# Tuning a helical minibinder against a bacterial Aha1-like domain

The surface covered by this binder was part helix and part loop. The target helix carried acidic side chains, a glycine and a tyrosine, while the neighboring loops offered tryptophans, methionines and exposed backbone. They belonged to a bacterial protein with an Activator of Hsp90 ATPase homologue 1/2-like C-terminal domain.

Target sequence: MQIEGRTNRVELASVEIEQELTIAAPPAHVYDCYVNGISQWWSRDWVMGGPRTTEIVIEQQPGGRLLEVWEGGGGCLWAFVQSLSPGRMISFSIPEGVMWSGAGMFRLVFADAEDGNGTVLKLSHHCFNQYSEDAHSGYVEGWTELIGRRLKEHAEDRAVDNAVRPGGTLA

Starting binder: FRERYRALKSILKRFKEEWRKNEEARHKVERAYFLVVVAEGQKNPRFIEALLREAEELIEEVRKLPR

Predicted structure:
Amino acid sequence: MQIEGRTNRVELASVEIEQELTIAAPPAHVYDCYVNGISQWWSRDWVMGGPRTTEIVIEQQPGGRLLEVWEGGGGCLWAFVQSLSPGRMISFSIPEGVMWSGAGMFRLVFADAEDGNGTVLKLSHHCFNQYSEDAHSGYVEGWTELIGRRLKEHAEDRAVDNAVRPGGTLA
Amino acid sequence: FRERYRALKSILKRFKEEWRKNEEARHKVERAYFLVVVAEGQKNPRFIEALLREAEELIEEVRKLPR
Repeated sequence: MQIEGRTNRVELASVEIEQELTIAAPPAHVYDCYVNGISQWWSRDWVMGGPRTTEIVIEQQPGGRLLEVWEGGGGCLWAFVQSLSPGRMISFSIPEGVMWSGAGMFRLVFADAEDGNGTVLKLSHHCFNQYSEDAHSGYVEGWTELIGRRLKEHAEDRAVDNAVRPGGTLA
Repeated sequence: FRERYRALKSILKRFKEEWRKNEEARHKVERAYFLVVVAEGQKNPRFIEALLREAEELIEEVRKLPR
């Protein structure tokens, strides 16, 4: 066997984001808000279609699609569901060619808070790209706004509403 | 393109605070930031340039809004 006399080395940068936050609502509720309410809490400023975007859809099964849907039947793919455990976890594979992320994975885990009051939401986003620290900061700031603020507020607002409204009007 | 991304992000972070009371400006700032994030993920220079120019246009629109 001959050893090649030259080295073809490709240096890849990885972006690895791990975030954790506490949400004052039960894990199954937060999970439901994530998968079924995403069109309501996701920022309209963070979509490829801008004003054309009508909804964001998660097909809730292994191999299901995470889609941005536009007026007139167009749209774009964000990810495929890699695995899920309803109320507890959902993970995605991000294929090459998604316009706002390098290829990789994205996972959410919805765990009980240790103090018994709500959810510890754990977010993992790993991808390979040629970016530096600048790309990392952009993703972190995006997730901080989308998950850290918008999902959290949405879920907590609905938990208060559910405690008061569903199952009966306060009489 | 790295220096341009950094410059735009720096401007947008400042604008986020300066126009925090103007809802229209907040949306334009957030949108512009997203476009920079998308641009950072592209390899095609023509796409990158188009995205960054749209972000720059939003920044100029914000400058015209009341704080």

The 67-residue minibinder laid its second helix across this surface, with further contacts from its first helix and a loop. A script chose the swaps, applying them each round to the best design so far. All structures and binding effects here were computed, and would need experiments to confirm them.

## Round 1: R31M

R31M replaced Arg31 in the binder's second helix, which lay against the target's Asp45 and hydrogen-bonded to the backbone of Val47. Our model estimated that the swap sharply diminished binding, and it was dropped.

No reliable pose emerged. Methionine is long but uncharged and cannot donate a side-chain hydrogen bond, so the loss of arginine's polar tip was a likely cause.

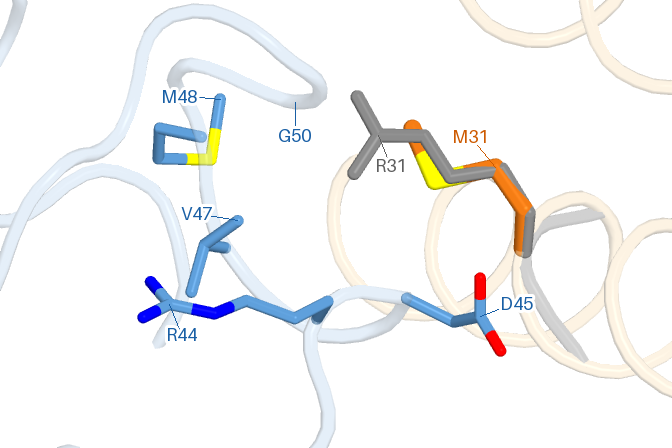
R31M overlaid on the earlier pose near target Asp45 and Val47, with the old side chain gray, the new one orange and target residues blue. In every panel, a dashed line is a polar contact in that particular model; the discussion ignores those that don't recur across predictions.

## Round 2: E40Q

Further along that helix, E40Q changed a glutamate that only grazed the target's Tyr131, Asp134 and Ala135. The predicted call was enhanced binding, making this the best design so far.

Gln40 rested on Asp134 and hydrogen-bonded to its backbone. The amide probably helped by supplying a donor and removing a negative charge beside an acidic residue. Binder Arg31 and Val38 meanwhile lost their packing on target Asp45 and Met48, respectively.

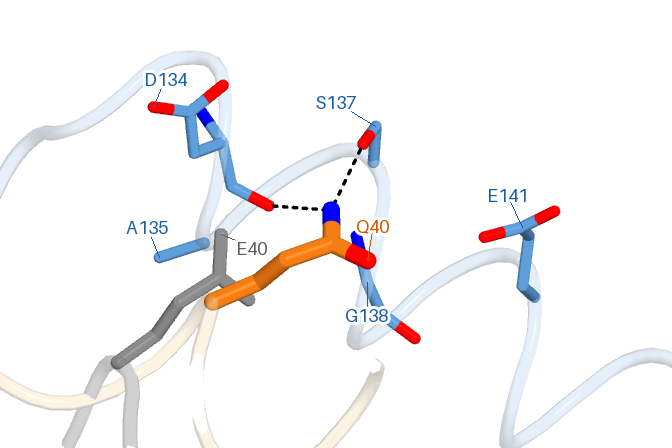
E40Q beside target Asp134, Ala135 and Ser137.

## Round 3: R2Q, E30D, Y33L and Q40N

This round combined R2Q, E30D, Y33L and Q40N. On the binder, Arg2 had formed a salt bridge with target Asp134, Glu30 had touched Asp45 and hydrogen-bonded to Trp46, Tyr33 had contacted Trp46 and Glu141, and Gln40 had held the Asp134 backbone. The new sequence was predicted to bind about as tightly, and was set aside.

Asn40 preserved the backbone bond and Leu33 still met Trp46, but Gln2 lost the salt bridge and Asp30 sat near the like charges of Asp45 and Glu145. Binder Lys9 gained bonds to Asp134 and Ser137, perhaps offsetting the losses.

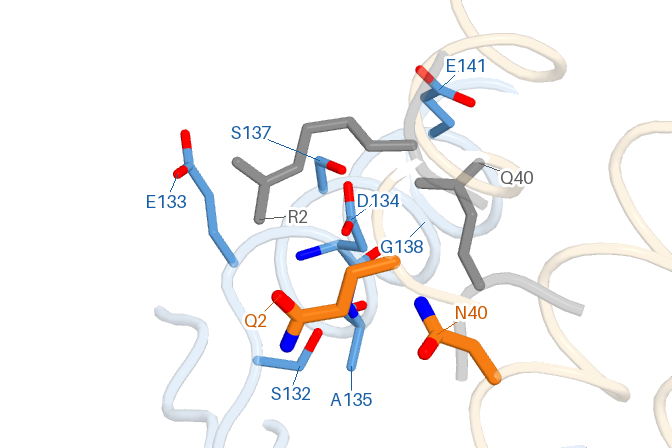
Q40N and R2Q around target Ser132, Asp134 and Ala135.

## Round 4: F34I

Binder Phe34, in the middle of the second helix, packed against the target's Trp46 and Val47. The computed effect of F34I on binding was strongly negative, so phenylalanine stayed.

The complex could not be modelled with confidence. Isoleucine is hydrophobic too, which suggested that the broad, flat ring mattered more than greasiness alone.

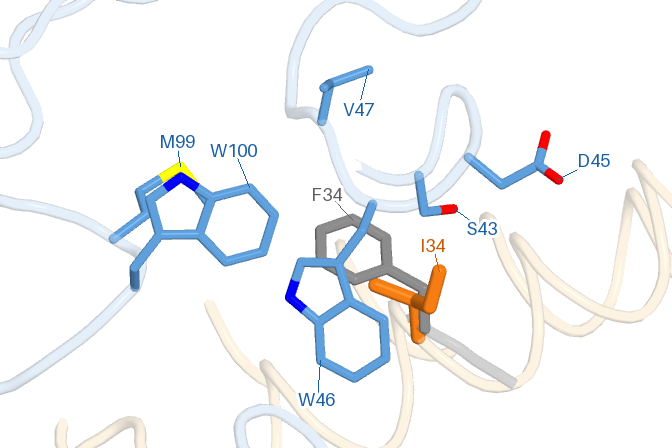
F34I near target Trp46, Val47 and Met99.

## Round 5: G41I

G41I added a side chain at the end of the binder's second helix, where glycine had brushed target Gln130, Ala135 and Tyr139. The predicted outcome for target engagement was essentially no change, and the swap was not kept.

Ile41 reached Trp100, Ser101, Ala135 and Tyr139. There was evidently room for it, but the contacts did not explain why filling that room brought no gain.

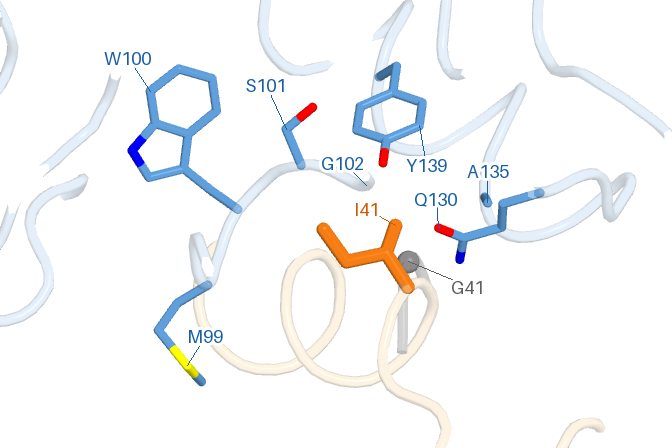
G41I among target Trp100, Ser101, Ala135 and Tyr139.

## Round 6: F34K

F34K put lysine in place of the binder ring that rested on target Trp46 and Val47. Our model estimated a steep fall in binding, and the swap was discarded.

No convincing pose was found. A flexible, charged side chain was probably a poor substitute for a ring on this nonpolar patch.

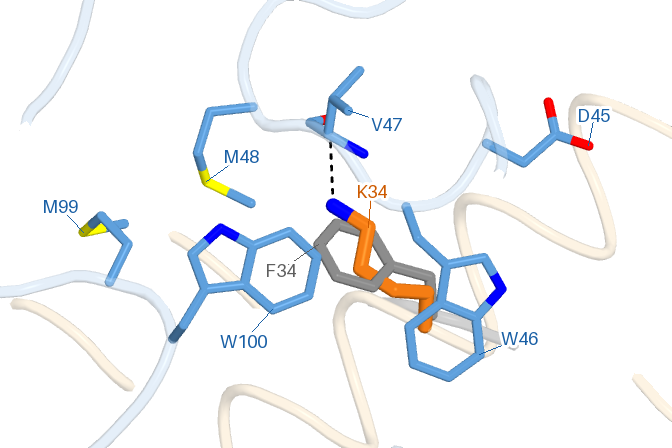
F34K near target Trp46, Val47 and Met48.

## Round 7: R31E

R31E reversed the charge of binder Arg31, which still hydrogen-bonded to the target's Val47 backbone. The prediction came back as greatly reduced binding, so arginine remained.

The model could not place this binder reliably. Like methionine, glutamate offers no side-chain donor for the backbone, and its charge may also have been repelled by Asp45.

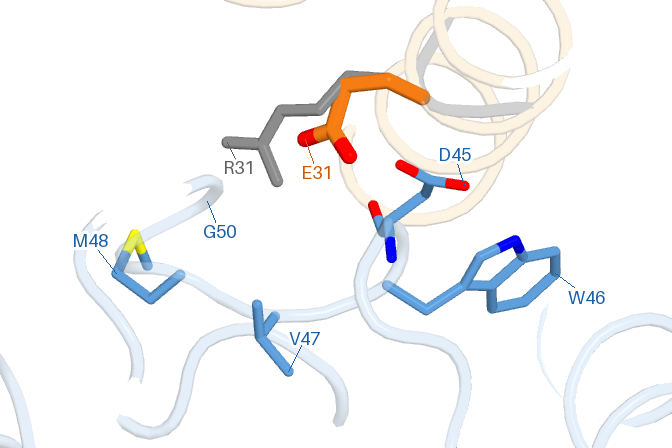
R31E overlaid on the earlier pose near target Asp45 and Val47.

## Round 8: Q40Y

Q40Y exchanged the binder glutamine bonded to the target's Asp134 backbone for an aromatic residue. The sequence containing it was predicted to bind more loosely and went no further.

Tyr40 lay against Asp134 and Ala135 without making the hydrogen bond. Packing alone apparently could not replace a well-placed polar group.

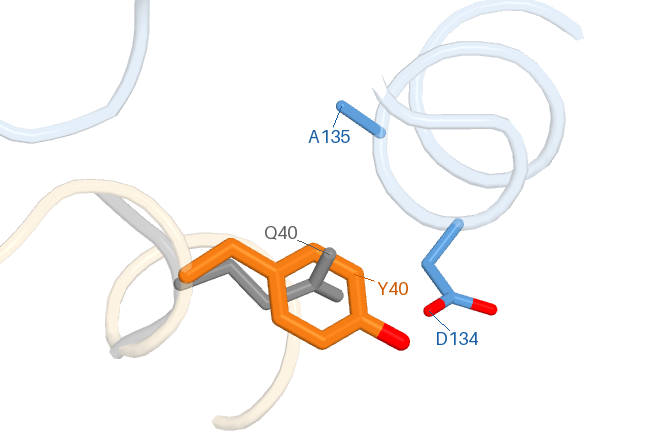
Q40Y beside target Asp134 and Ala135, with the old binder overlaid on the new pose.

## Round 9: H27F

Early in the binder's second helix, His27 touched target Arg44 and Asp45 and hydrogen-bonded to the latter. The modelled effect of H27F on binding was negative, and histidine was retained.

Phe27 kept the packing and reached Pro51, but its ring has no nitrogen for hydrogen bonding, a plausible reason for the decline. Binder Glu30 also sat close to the like charge of Asp45, and Val37 lost contact with target Trp46.

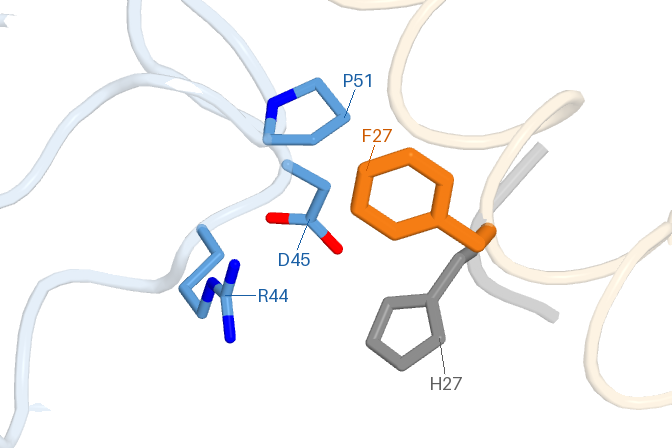
H27F near target Arg44, Asp45 and Pro51.

## Round 10: Q40K

Q40K introduced a positive charge where the binder's amide met the target's Asp134 backbone. For engagement of the target, the computed result was about even, so Gln40 stayed.

Lys40 gave up that bond but formed a salt bridge with Glu141, a hydrogen bond to Ser137 and a backbone-to-backbone bond with Ala135. The position seemed to accept different donors, provided they found partners on the target helix.

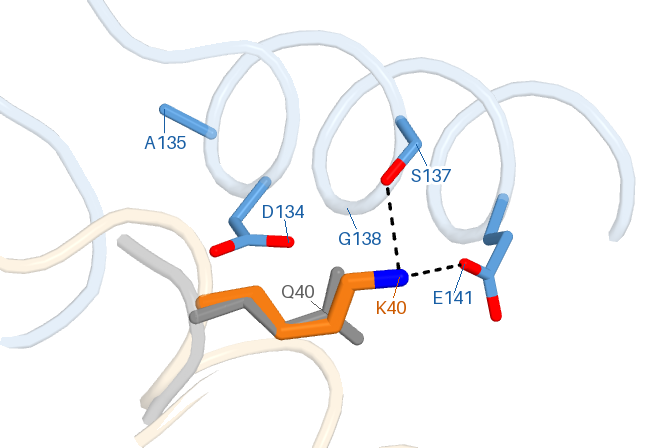
Q40K along target Asp134, Ser137 and Glu141.

## Round 11: E30Q, F34L, V38L and G41S

E30Q, F34L, V38L and G41S all fell on the binder's second helix. Glu30 had contacted target Asp45 and Trp46, Phe34 had covered Trp46 and Val47, Val38 had grazed Met99, and Gly41 had sat lightly against Gln130, Ala135 and Tyr139. Our model estimated that the set severely weakened binding, and none was kept.

There was no dependable pose to inspect. Given rounds 4 and 6, losing the ring at position 34 was a natural suspect, though this round could not isolate it.

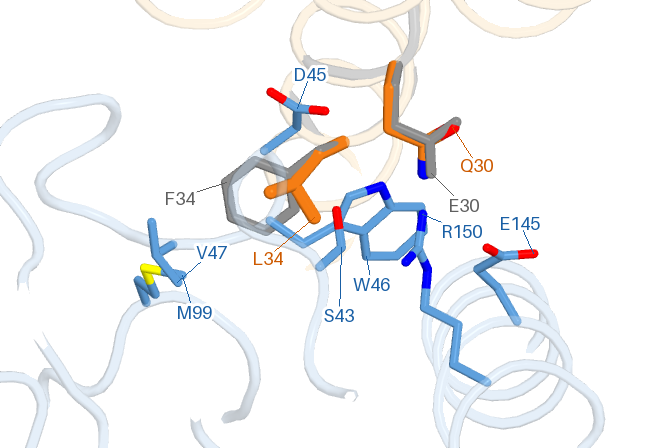
E30Q and F34L overlaid on the earlier pose near target Asp45, Trp46 and Val47.

## Round 12: V37I

V37I added one carbon to a binder side chain that packed on target Trp46 and Gly138. The predicted verdict was stronger binding, and V37I joined E40Q in the best design so far.

Ile37 held both contacts and extended to Glu141, while the backbone of binder Glu30 gained a hydrogen bond to Trp46. Glycine leaves space on a helix surface, and the longer side chain probably filled it more snugly.

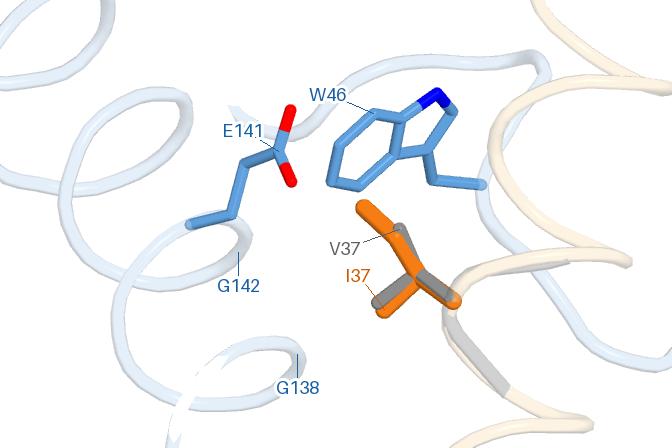
V37I among target Trp46, Gly138 and Glu141.

## Round 13: G41I, K43R, N44D and F47K

G41I was combined with K43R and N44D in the following loop and F47K in the third helix. Binder Gly41 had skimmed target Gln130, Ala135 and Tyr139, Lys43 had leaned on Gln130, and Asn44 and Phe47 had made no lasting target contact. This sequence was predicted to bind more tightly, and all four swaps entered the best design so far.

Ile41 packed on Trp100 and Tyr139, while Arg43 formed a salt bridge with Glu96 and touched Asn129. Asp44 and Lys47 had no steady target partners, and binder Arg31 regained its packing on target Asp45. No single swap could take the credit, especially as G41I alone had been neutral in an earlier design.

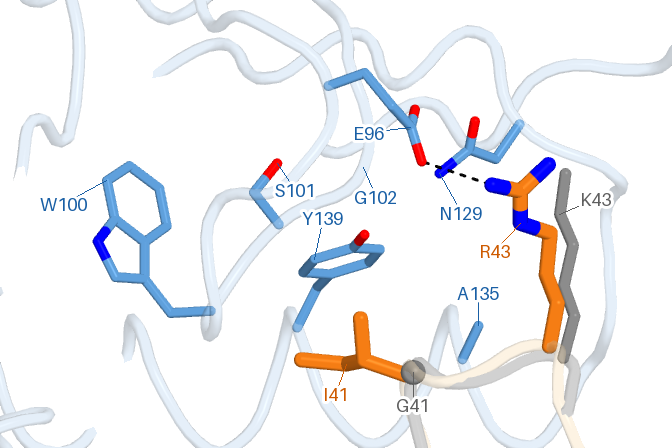
G41I and K43R near target Glu96, Trp100, Asn129 and Tyr139.

## Round 14: F34I

F34I was tried on the updated binder, where Phe34 touched target Met99 as well as Trp46 and Val47. Its predicted effect on binding was again strongly negative, and it was dropped.

This time a pose was available. Ile34 met Asp45 and Trp46 but lost Val47 and Met99, suggesting that it was too short to span the patch. Binder Glu30 traded its backbone bond to Trp46 for a salt bridge with target Arg150, and Tyr33 no longer packed on Glu141.

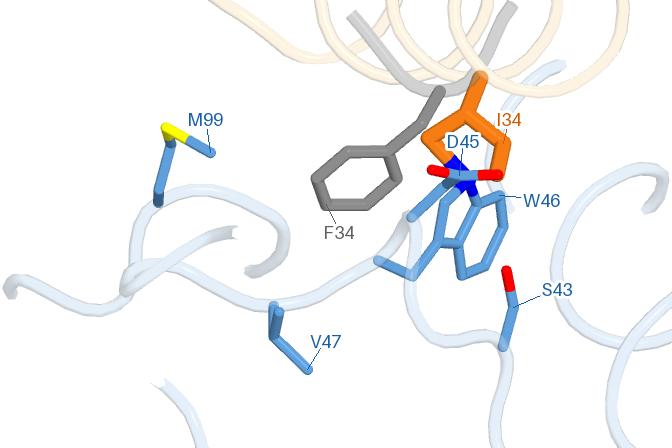
F34I near target Asp45, Trp46, Val47 and Met99.

## Round 15: R43G

R43G removed the binder side chain that paired with target Glu96 and lay against Asn129. The modelled outcome for engagement was little or no change, and Arg43 stayed.

Gly43 only brushed Gln130, and binder Arg2 and Gln40 stopped packing on Asp134. The salt bridge seemed dispensable, perhaps because an exposed ion pair competes with water.

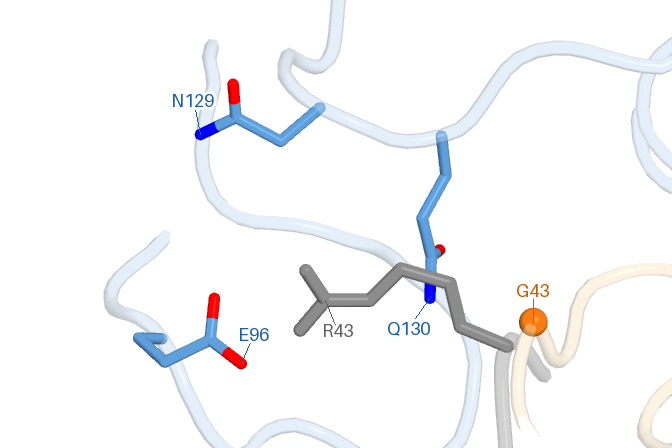
R43G near target Glu96, Asn129 and Gln130.

## Round 16: K13R, R14E, I37M and I41G

K13R and R14E altered first-helix residues with no lasting target contact. Alongside them, I37M changed the binder's contact with target Trp46, Gly138 and Glu141, and I41G changed its contact with Trp100 and Tyr139. Our model estimated a large loss of binding, so the set was discarded.

The binder shifted. Met37 touched Trp46, Gly138 and Tyr139, Gly41 merely grazed Asn129, and Arg13 barely reached Glu141. Binder Arg2 and Tyr5 lost their packing on Asp134 and Lys9 its salt bridge with Glu141, although Arg6 picked up Asp134. Losing both isoleucines may have unsettled the fit, but the individual effects could not be separated.

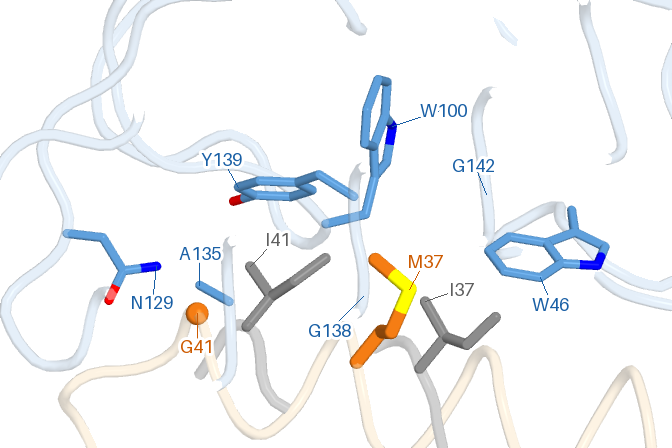
I37M and I41G among target Trp46, Trp100, Gly138 and Tyr139.

## Round 17: F34Y

F34Y added a hydroxyl to the binder ring lying against target Trp46, Val47 and Met99. The predicted call was roughly unchanged binding, and Phe34 was retained.

Tyr34 kept Trp46 and Val47, though not Met99. Set beside isoleucine and lysine, it supported the idea that this position needed an aromatic ring.

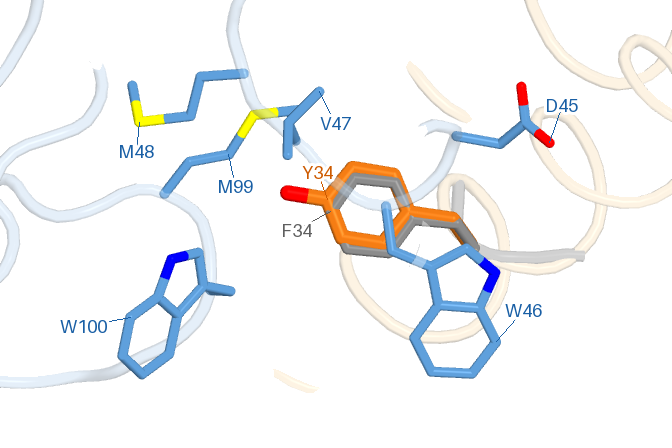
F34Y near target Trp46, Val47 and Met99.

## Round 18: K9R, I37T, V38A and I41H

This round brought together K9R, I37T, V38A and I41H. Binder Lys9 had paired with target Glu141, Ile37 had packed on Trp46, Gly138 and Glu141, Val38 on Met99, and Ile41 on Trp100 and Tyr139. The resulting sequence was predicted to bind far more loosely and was not adopted.

The pose moved. Arg9 bonded to the Asp134 backbone, Ala38 met Met48, and His41 packed on Met99, Trp100 and Ser101 while hydrogen-bonding to Tyr139. Thr37 barely reached Trp46 or Gly138. Thinner hydrophobic packing was a plausible cause, though no swap was tested alone.

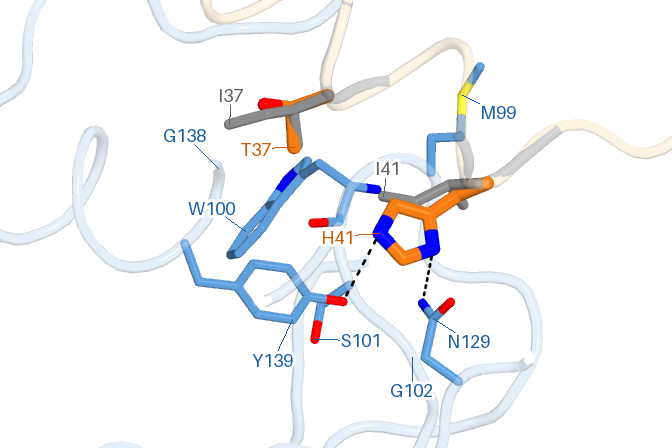
I41H and I37T near target Trp100, Gly138 and Tyr139, with the old binder overlaid on the new pose.

## The best design

The best design overall came from round 13 and carried V37I, E40Q, G41I, K43R, N44D and F47K. It was predicted to bind far better than the starting binder, with a confidently modelled interface.

Final binder: FRERYRALKSILKRFKEEWRKNEEARHKVERAYFLVIVAQIQRDPRKIEALLREAEELIEEVRKLPR

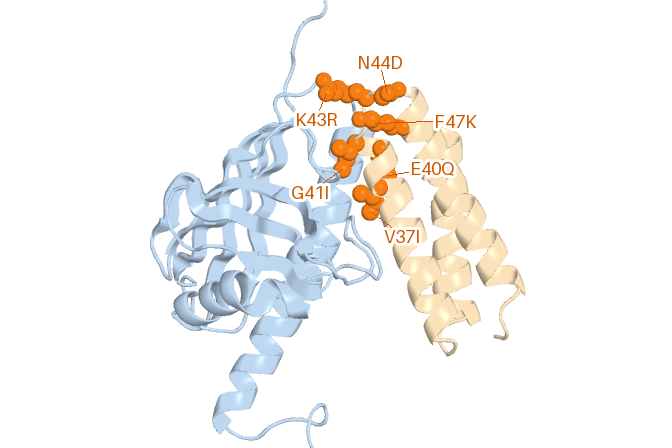
The whole final complex, with the target pale blue, the binder pale orange and side chains that differ from the start as orange spheres.

## What this target wants

The predictions favored an interface carried by the binder's second helix. Position 34 needed an aromatic ring, phenylalanine or tyrosine, against target Trp46 and Val47. At position 37, isoleucine beat valine over Trp46 and Gly138. Val38 and Ile41 extended the hydrophobic face to Met99, Trp100 and Tyr139, although Ile41 showed no benefit by itself.

Around that core, the model preferred hydrogen-bond donors: arginine at 31 for the target's Val47 backbone, histidine at 27 for Asp45, and glutamine or lysine at 40 for the helix around Asp134. The salt bridge from position 43 appeared optional.

The predictions argued against nonaromatic residues at 34, methionine or glutamate at 31, phenylalanine at 27, and glutamate or tyrosine at 40. Combinations that replaced both isoleucines at 37 and 41 also fared badly. Extra contacts did not reliably improve predicted binding, and the safest course was to keep the aromatic core and its flanking hydrogen bonds intact.